How does a small protein hold on to a site that mixes exposed backbone, greasy side chains and scattered charges? The target is a glycosyltransferase from Burkholderiales. It offers the edge of a strand, whose backbone needs hydrogen-bond partners, flanked by loops and partly hydrophobic helices.

The target's sequence is MERPTVRVFPFADHQPIEVPGDARDPEWDFVYVADGEAHKNHRTLLEAWRELATQGLKPRLALTLGPRDAALARAVDALRTRTGAEVYNLGQMSHHQILLLYRRSRALIFPSLLESFGLPLIEAEQISLPILAPERDYVRDVCTPAQTFDATSAHSIASAVRRFLDQAHPAIVPYSPADFWEALLDGVPKDS

The 64-residue minibinder starts as RAYYKNMFLAEAEIVEDDEGPAVEVSFYPWDPSLGFELVYRGRVRNLEELERAYERAKRRLAAR

Structure prediction before any mutation:
Amino acid sequence: MERPTVRVFPFADHQPIEVPGDARDPEWDFVYVADGEAHKNHRTLLEAWRELATQGLKPRLALTLGPRDAALARAVDALRTRTGAEVYNLGQMSHHQILLLYRRSRALIFPSLLESFGLPLIEAEQISLPILAPERDYVRDVCTPAQTFDATSAHSIASAVRRFLDQAHPAIVPYSPADFWEALLDGVPKDS
Amino acid sequence: RAYYKNMFLAEAEIVEDDEGPAVEVSFYPWDPSLGFELVYRGRVRNLEELERAYERAKRRLAAR
Repeated sequence: MERPTVRVFPFADHQPIEVPGDARDPEWDFVYVADGEAHKNHRTLLEAWRELATQGLKPRLALTLGPRDAALARAVDALRTRTGAEVYNLGQMSHHQILLLYRRSRALIFPSLLESFGLPLIEAEQISLPILAPERDYVRDVCTPAQTFDATSAHSIASAVRRFLDQAHPAIVPYSPADFWEALLDGVPKDS
Repeated sequence: RAYYKNMFLAEAEIVEDDEGPAVEVSFYPWDPSLGFELVYRGRVRNLEELERAYERAKRRLAAR
């Protein structure tokens, strides 16, 4: 099956501004795409975010918990209210929305204890989204993480997050309409 | 850090119809507090048309 070439770009007016505004790079520091089944390990991840917040670090984490996970979603809100940790449940998303969310994110964090099929890891690898994930066979089978952790230790997860944030990451420079059009011309085959 | 106005995620797909090659551009909000729903989709064949599509996206987002 032939897939059409689809490219997703950050896009903005040409001129940057000096004050905080609409444009940021990227909106999320981390994203975790999963439902709230126990082996997905959300509570350990939330404990890691609590630890980071007590240290004055508030990376923005996006979760995609659905209606079946209301208790966990409430725990997310409570953690944010109690500690100021920047963790947010965006709700259940379509696959297309998830791919767009990856483009708003600096990294995938994937604290699942086990997987038969790690689709988010495969998808992140395909778009060169950095991955933080456990040192486990299911991870090594599909990707090369930028940082690894012991998924059973909130402290280990928090440490991996700190190491990742300490690295230099290029800022996103959004395309102006002219930049976008020039980029497409460079990659667009001529009609024949 | 650099900041920009009117930031979107723009999805581009190269297509062809009876008028020749074109780009289907889809604008989604960059700011997640504004949601993940499509703001504007247009088919464009040159920079001027792309600029008009972008202006439409800005107006539609502001109207939400």

Every structure here, and every gain or loss, is a computational estimate rather than a measurement.

At the outset, the binder's first strand pairs with target Arg7, Phe9 and Phe11, while its helix lies against target Pro177, Phe180 and Trp181. Each step alters the baseline, the best design so far.

Q: Is the interaction with the target likely to be reinforced by G42A?

A: No, likely undermined, and the model cannot place the binder reliably. Gly42, in the binder's third strand, has no lasting contact with the target, so the interface offers no explanation. The binder's own fold may lack room for a methyl group here.

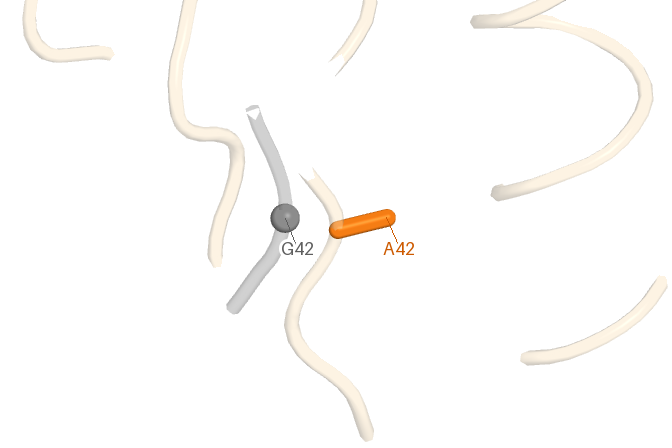
G42A, with no target residue near enough to draw; in the close-ups, old side chains are gray, new ones orange and target residues blue. Each close-up shows one of several predicted models, with close polar atoms joined by dashes; the text counts only contacts that most of the models share.

Q: Is this binder improved by Y54N?

A: It appears not; predicted binding worsens. From the binder's helix, Tyr54 rests against target Phe11, Ala12, Asp13 and Pro177, and hydrogen-bonds to both the backbone and side chain of Asp13. The variant has no dependable docked position. Asparagine can form hydrogen bonds too, but probably lacks the reach and broad surface of the ring.

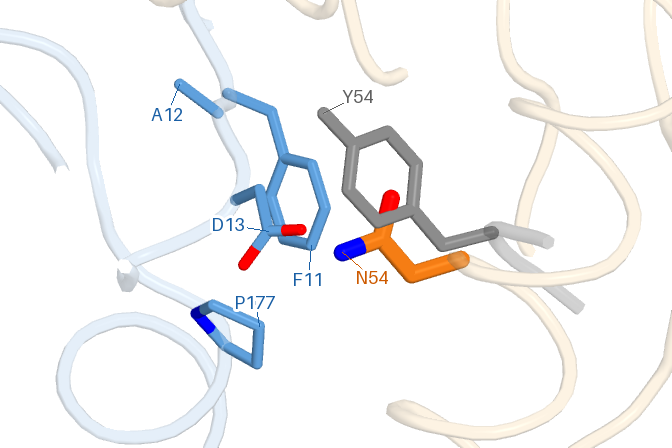
Y54N beside target Phe11, Ala12, Asp13 and Pro177.

Q: Suppose someone claims that A12E would impair recognition of the target. True?

A: True, recognition is predicted to suffer, and the binder's placement becomes uncertain. Ala12, in its first strand, pairs with the backbone of target Arg7 and touches Phe180. Glutamate probably pushes a bulky, charged group into a hydrophobic space, with no water to stabilise it.

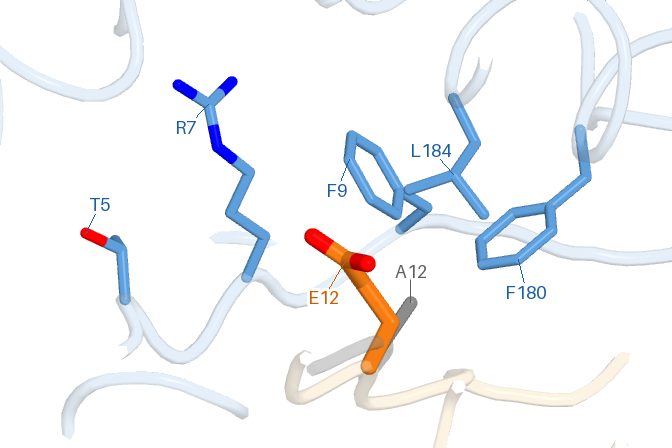
A12E among target Thr5, Arg7, Phe9, Phe180 and Leu184.

Q: Would you expect V25M to destabilise the binder–target complex?

A: Yes, the complex is likely destabilised. Val25, in the binder's second strand, only grazes target Phe180. A longer side chain might seem able to close that gap, yet no convincing complex emerges. Perhaps space is tight, or the strand prefers a residue that branches near the backbone, as valine does.

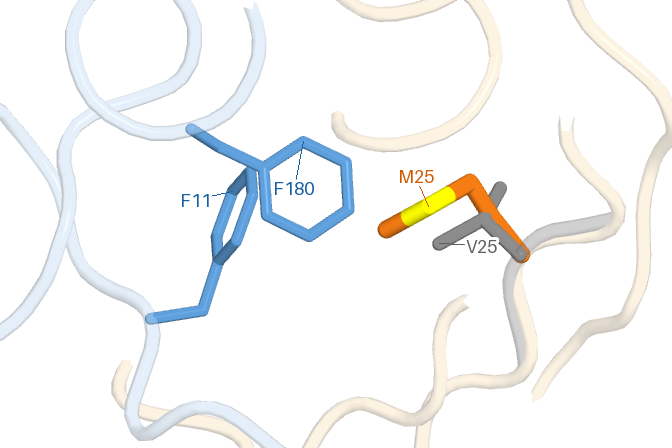
V25M overlaid on the earlier design's pose, near target Phe11 and Phe180.

Q: Is K5R likely to reinforce the interaction?

A: No, it likely undermines it. In the binder's opening loop, Lys5 makes a backbone hydrogen bond with target Asp13 and leans on Ile17. Arginine keeps the positive charge and could make the same bond, so these contacts do not explain why the docking becomes unreliable.

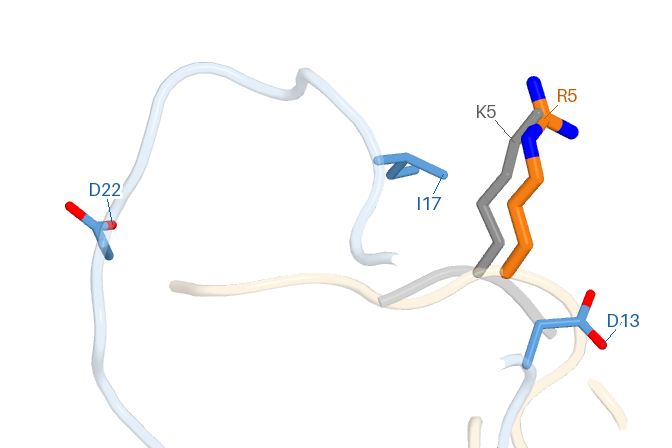
K5R near target Asp13, Ile17 and Asp22.

Q: Is the binder improved by R1K, Y4H and M7L together?

A: It appears not; modelled binding weakens, leaving no trustworthy arrangement. All three lie in the opening loop. Binder Arg1 sits near the like charge of target Arg106, a mismatch that lysine would preserve. Binder Tyr4 and Met7 both contact target Ala12 and Pro174, and Tyr4 also bonds to the backbone of Ala23. A smaller ring and a branched chain may fit less well, but their effects cannot be separated.

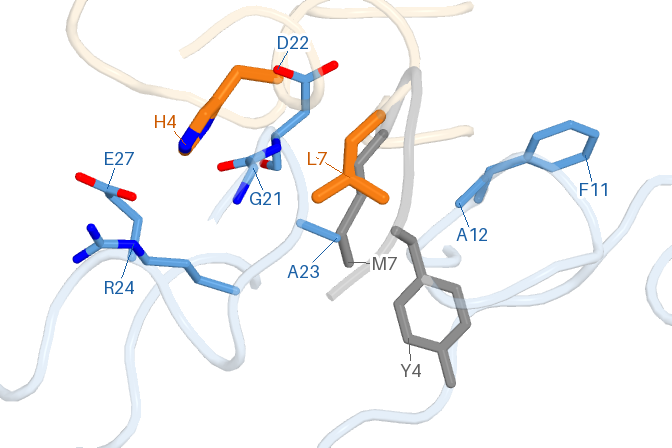
Y4H and M7L overlaid on the earlier design's pose, with target residues including Phe11, Ala12, Ala23 and Arg24.

Q: P32L would impair recognition of the target. True?

A: Not true; recognition is predicted to improve. Pro32, in the loop after the binder's second strand, lies against target Glu27 and Trp28, whereas leucine meets Arg104. Arginine has a hydrocarbon stem that leucine can cover, and removing proline may also let the loop settle. The gain comes even though binder Phe36 leaves Arg104 and binder Lys5 loses its hold on Asp13 and Ile17. This design becomes the baseline.

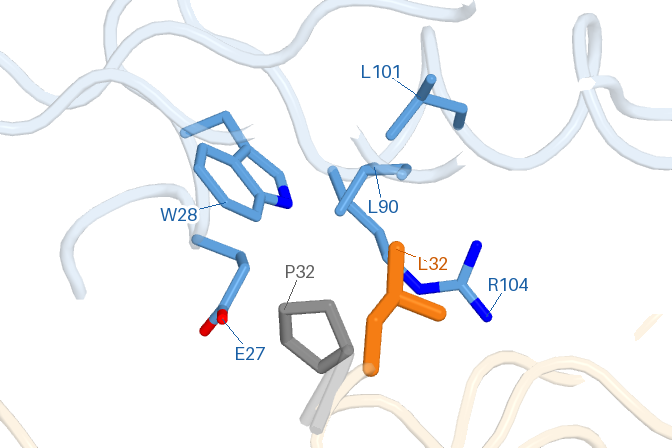
P32L with target Glu27, Trp28, Leu90, Leu101 and Arg104.

Q: Would you expect L32V, R45F and L50M to destabilise the complex?

A: Yes, likely by a wide margin, and the binder finds no clear seat. Valine shortens the side chain that meets target Arg104. Phenylalanine replaces binder Arg45, a loop residue that just brushes target Trp181. Methionine lengthens Leu50, which projects from the binder's helix toward target Phe11, Pro177, Phe180 and Trp181. Lost reach or crowding could be responsible, but no single change can be blamed.

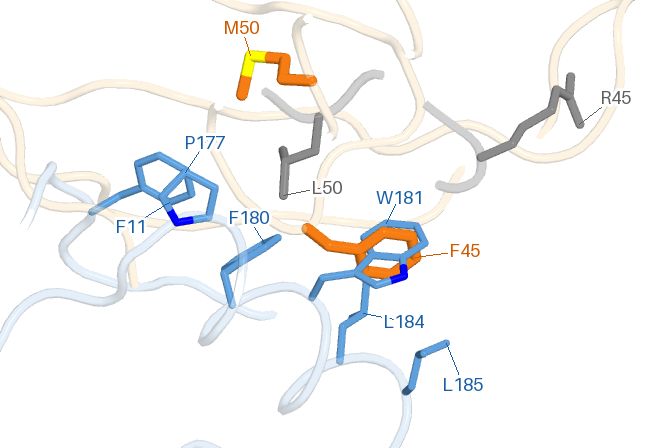
L50M and R45F overlaid on the earlier design's pose, near target Phe11, Pro177, Phe180 and Trp181.

Q: Is the interaction likely to be reinforced by A2L, E11V and N46L?

A: No, likely severely undermined. Binder loop residues Ala2 and Asn46 only skim target Ile17 and Trp181, respectively. Glu11, in the binder's first strand, lies across target Val6, Val8 and His96 and hydrogen-bonds to the histidine. Valine can neither reach as far nor make that bond. With no credible complex to inspect the cause stays open, but adding hydrophobic residues is evidently not enough.

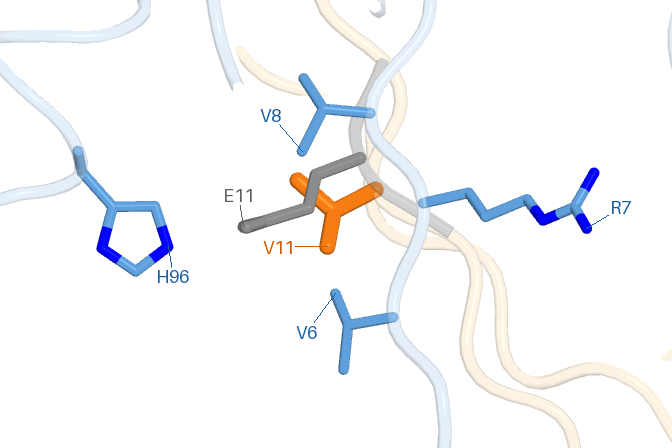
E11V beside target Val6, Arg7, Val8 and His96.

Q: Do F8L, E13D and F27W improve this binder?

A: It appears not; predicted binding falls sharply, and its position is left unresolved. In the binder's first strand, Phe8 pairs with the backbone of target Phe11, and Glu13 touches target Val6. From the second strand, Phe27 meets the Phe11 side chain. Each change looks conservative, but tryptophan may crowd that ring and aspartate generally suits strands poorly. Which matters most is unknown.

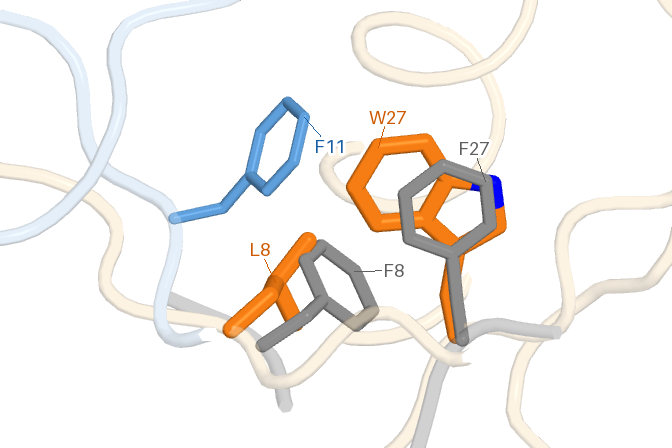
F8L and F27W around target Phe11.

Q: V23F would impair recognition. True?

A: True, the model expects poorer recognition. Val23, in the binder's second strand, contacts target Trp181 and Leu184, and phenylalanine keeps both partners. Binder Ala10 even gains target Phe180, and binder Phe36 gains Gln97. The contacts therefore do not account for the decline, though the larger ring may strain a fit that valine already satisfies.

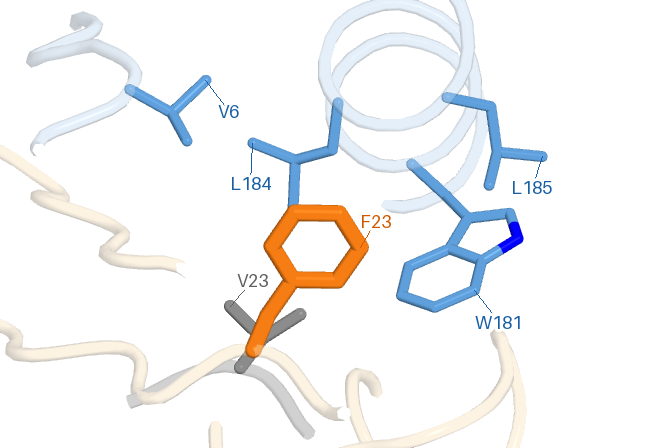
V23F with target Val6, Trp181, Leu184 and Leu185.

Q: Would you expect E11D to destabilise the complex?

A: Yes, it is likely destabilised a great deal. Aspartate in the binder's first strand keeps the hydrogen bond to target His96 and the contact with Val8, but no longer nestles against Val6 or His96. Next door, binder Ala12 loses its backbone bond to target Arg7. New contacts at binder Ala10 and Phe36 do not compensate. One methylene fewer seems enough to loosen the strand pairing, even with charge unchanged.

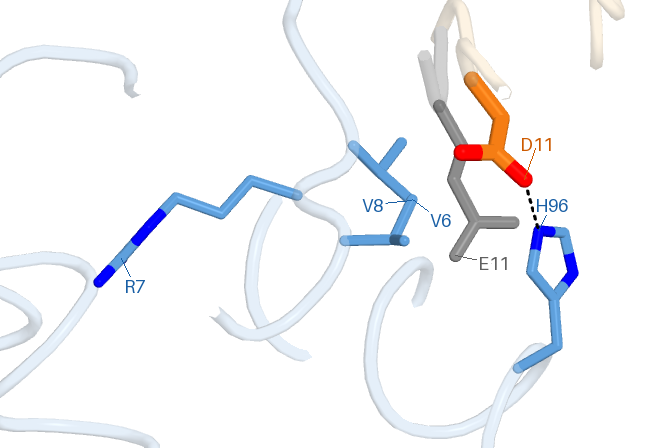
E11D beside target Val6, Arg7, Val8 and His96.

Q: Is the interaction likely to be reinforced by E11M, I14P and L50V?

A: Yes, likely reinforced, and greatly. Binder Met11 gives up the hydrogen bond to target His96, but still covers Val6, Val8 and His96 and extends to Leu100. At the end of the same strand, Pro14 touches target Thr5, where isoleucine touched Leu184. In the binder's helix, Val50 keeps all of leucine's partners with less bulk.

Elsewhere, binder Arg1 gains a salt bridge to target Asp25 and Ala10 reaches Phe180, while a few contacts lapse, including binder Val23 with Trp181. A long, flexible, nonpolar chain plausibly suits the patch facing position 11, but the credit belongs to the three changes jointly. All carry forward into the new baseline.

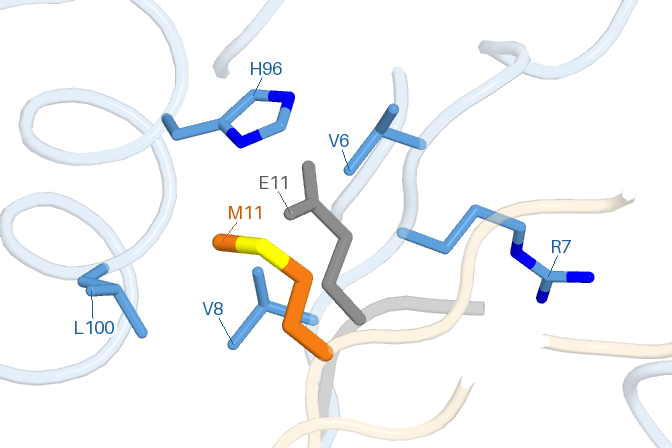
E11M with target Val6, Arg7, Val8, His96 and Leu100.

Q: Is this binder improved by K5P?

A: It appears not; computed binding is much worse. Lys5 in the opening loop now makes only glancing contact with target Ala12, Asp13 and Ile17, and proline sits more firmly against Ile17. Other contacts shift both ways: binder Ala2 gains target Pro16, but binder Tyr4 loses Ala12, and binder Pro29 loses its backbone hydrogen bond to Arg104. Proline's rigid backbone may reshape the loop at the expense of the wider interface.

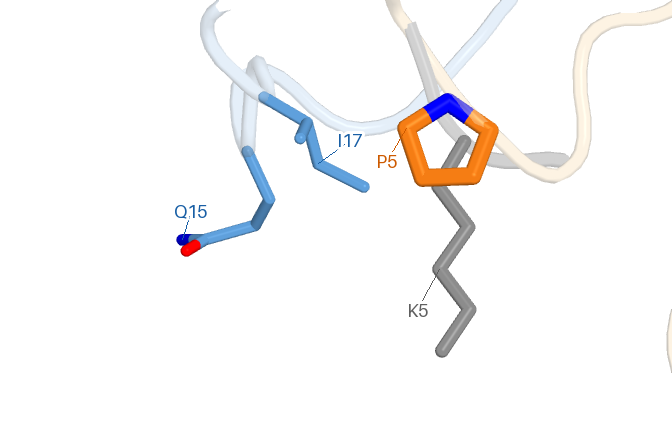
K5P near target Gln15 and Ile17, with the old binder overlaid on the new pose.

Q: R1E, M11H and R45H would impair recognition. True?

A: True, predicted recognition is badly impaired, and the model settles on no reliable complex. Glutamate reverses the charge of binder Arg1, the salt-bridge partner of target Asp25. Histidine replaces binder Met11 with a shorter, polar ring opposite target Val6, Val8, His96 and Leu100. Binder Arg45 has only marginal contact with Trp181 to lose. Repulsion and poorer packing are both plausible, and this step cannot distinguish them.

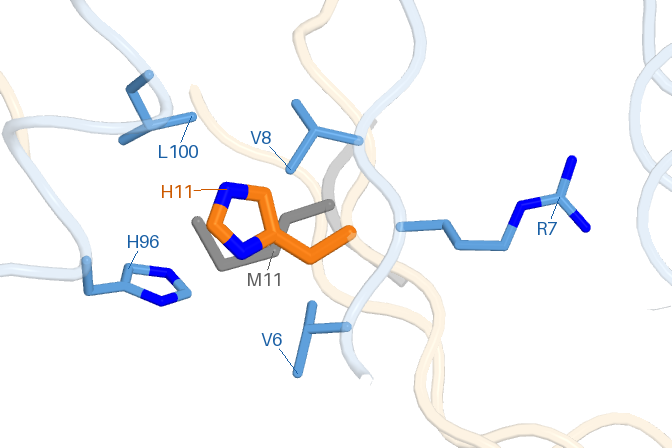
M11H with target Val6, Arg7, Val8, His96 and Leu100.

The best design overall carries E11M, I14P, P32L and L50V. It is predicted to bind far better than the starting design, with a confidently modelled interface.

Its sequence is RAYYKNMFLAMAEPVEDDEGPAVEVSFYPWDLSLGFELVYRGRVRNLEEVERAYERAKRRLAAR

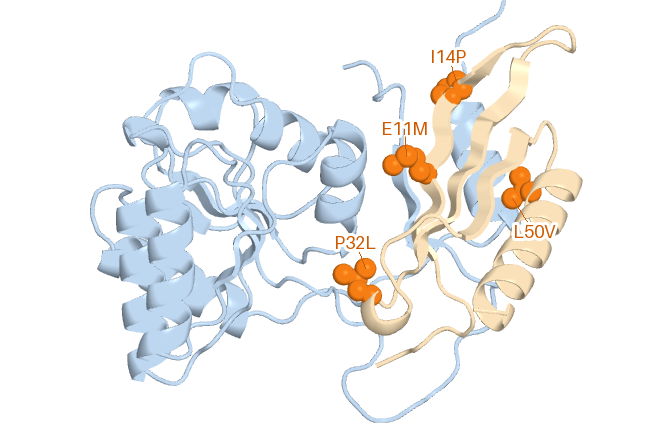
The whole final complex, with the target pale blue, the binder pale orange and side chains that differ from the start as orange spheres.

So what does this target want? The predictions favor a strand whose backbone, at binder positions 8, 10 and 12, pairs with target Phe11, Phe9 and Arg7. Position 12 does better with alanine than glutamate. Position 11 appears to need reach toward target Val6, Val8 and His96, and the best design supplies it with methionine, alongside Pro14 and Val50.

Around that strand, the predictions favor compact hydrophobic residues at binder positions 23, 25 and 50, facing the target helix that bears Phe180 and Leu184. They also favor Leu32 against target Arg104, and Tyr54 spanning target Phe11 and Asp13. Binder Arg1 opposite target Asp25 fits too, though it is never tested alone.

They argue against extra bulk at binder positions 23, 25 and 42, aspartate at 11, a short polar residue at 54, and arginine or proline at 5. A conservative change is not automatically safe, and an added contact does not guarantee stronger predicted binding.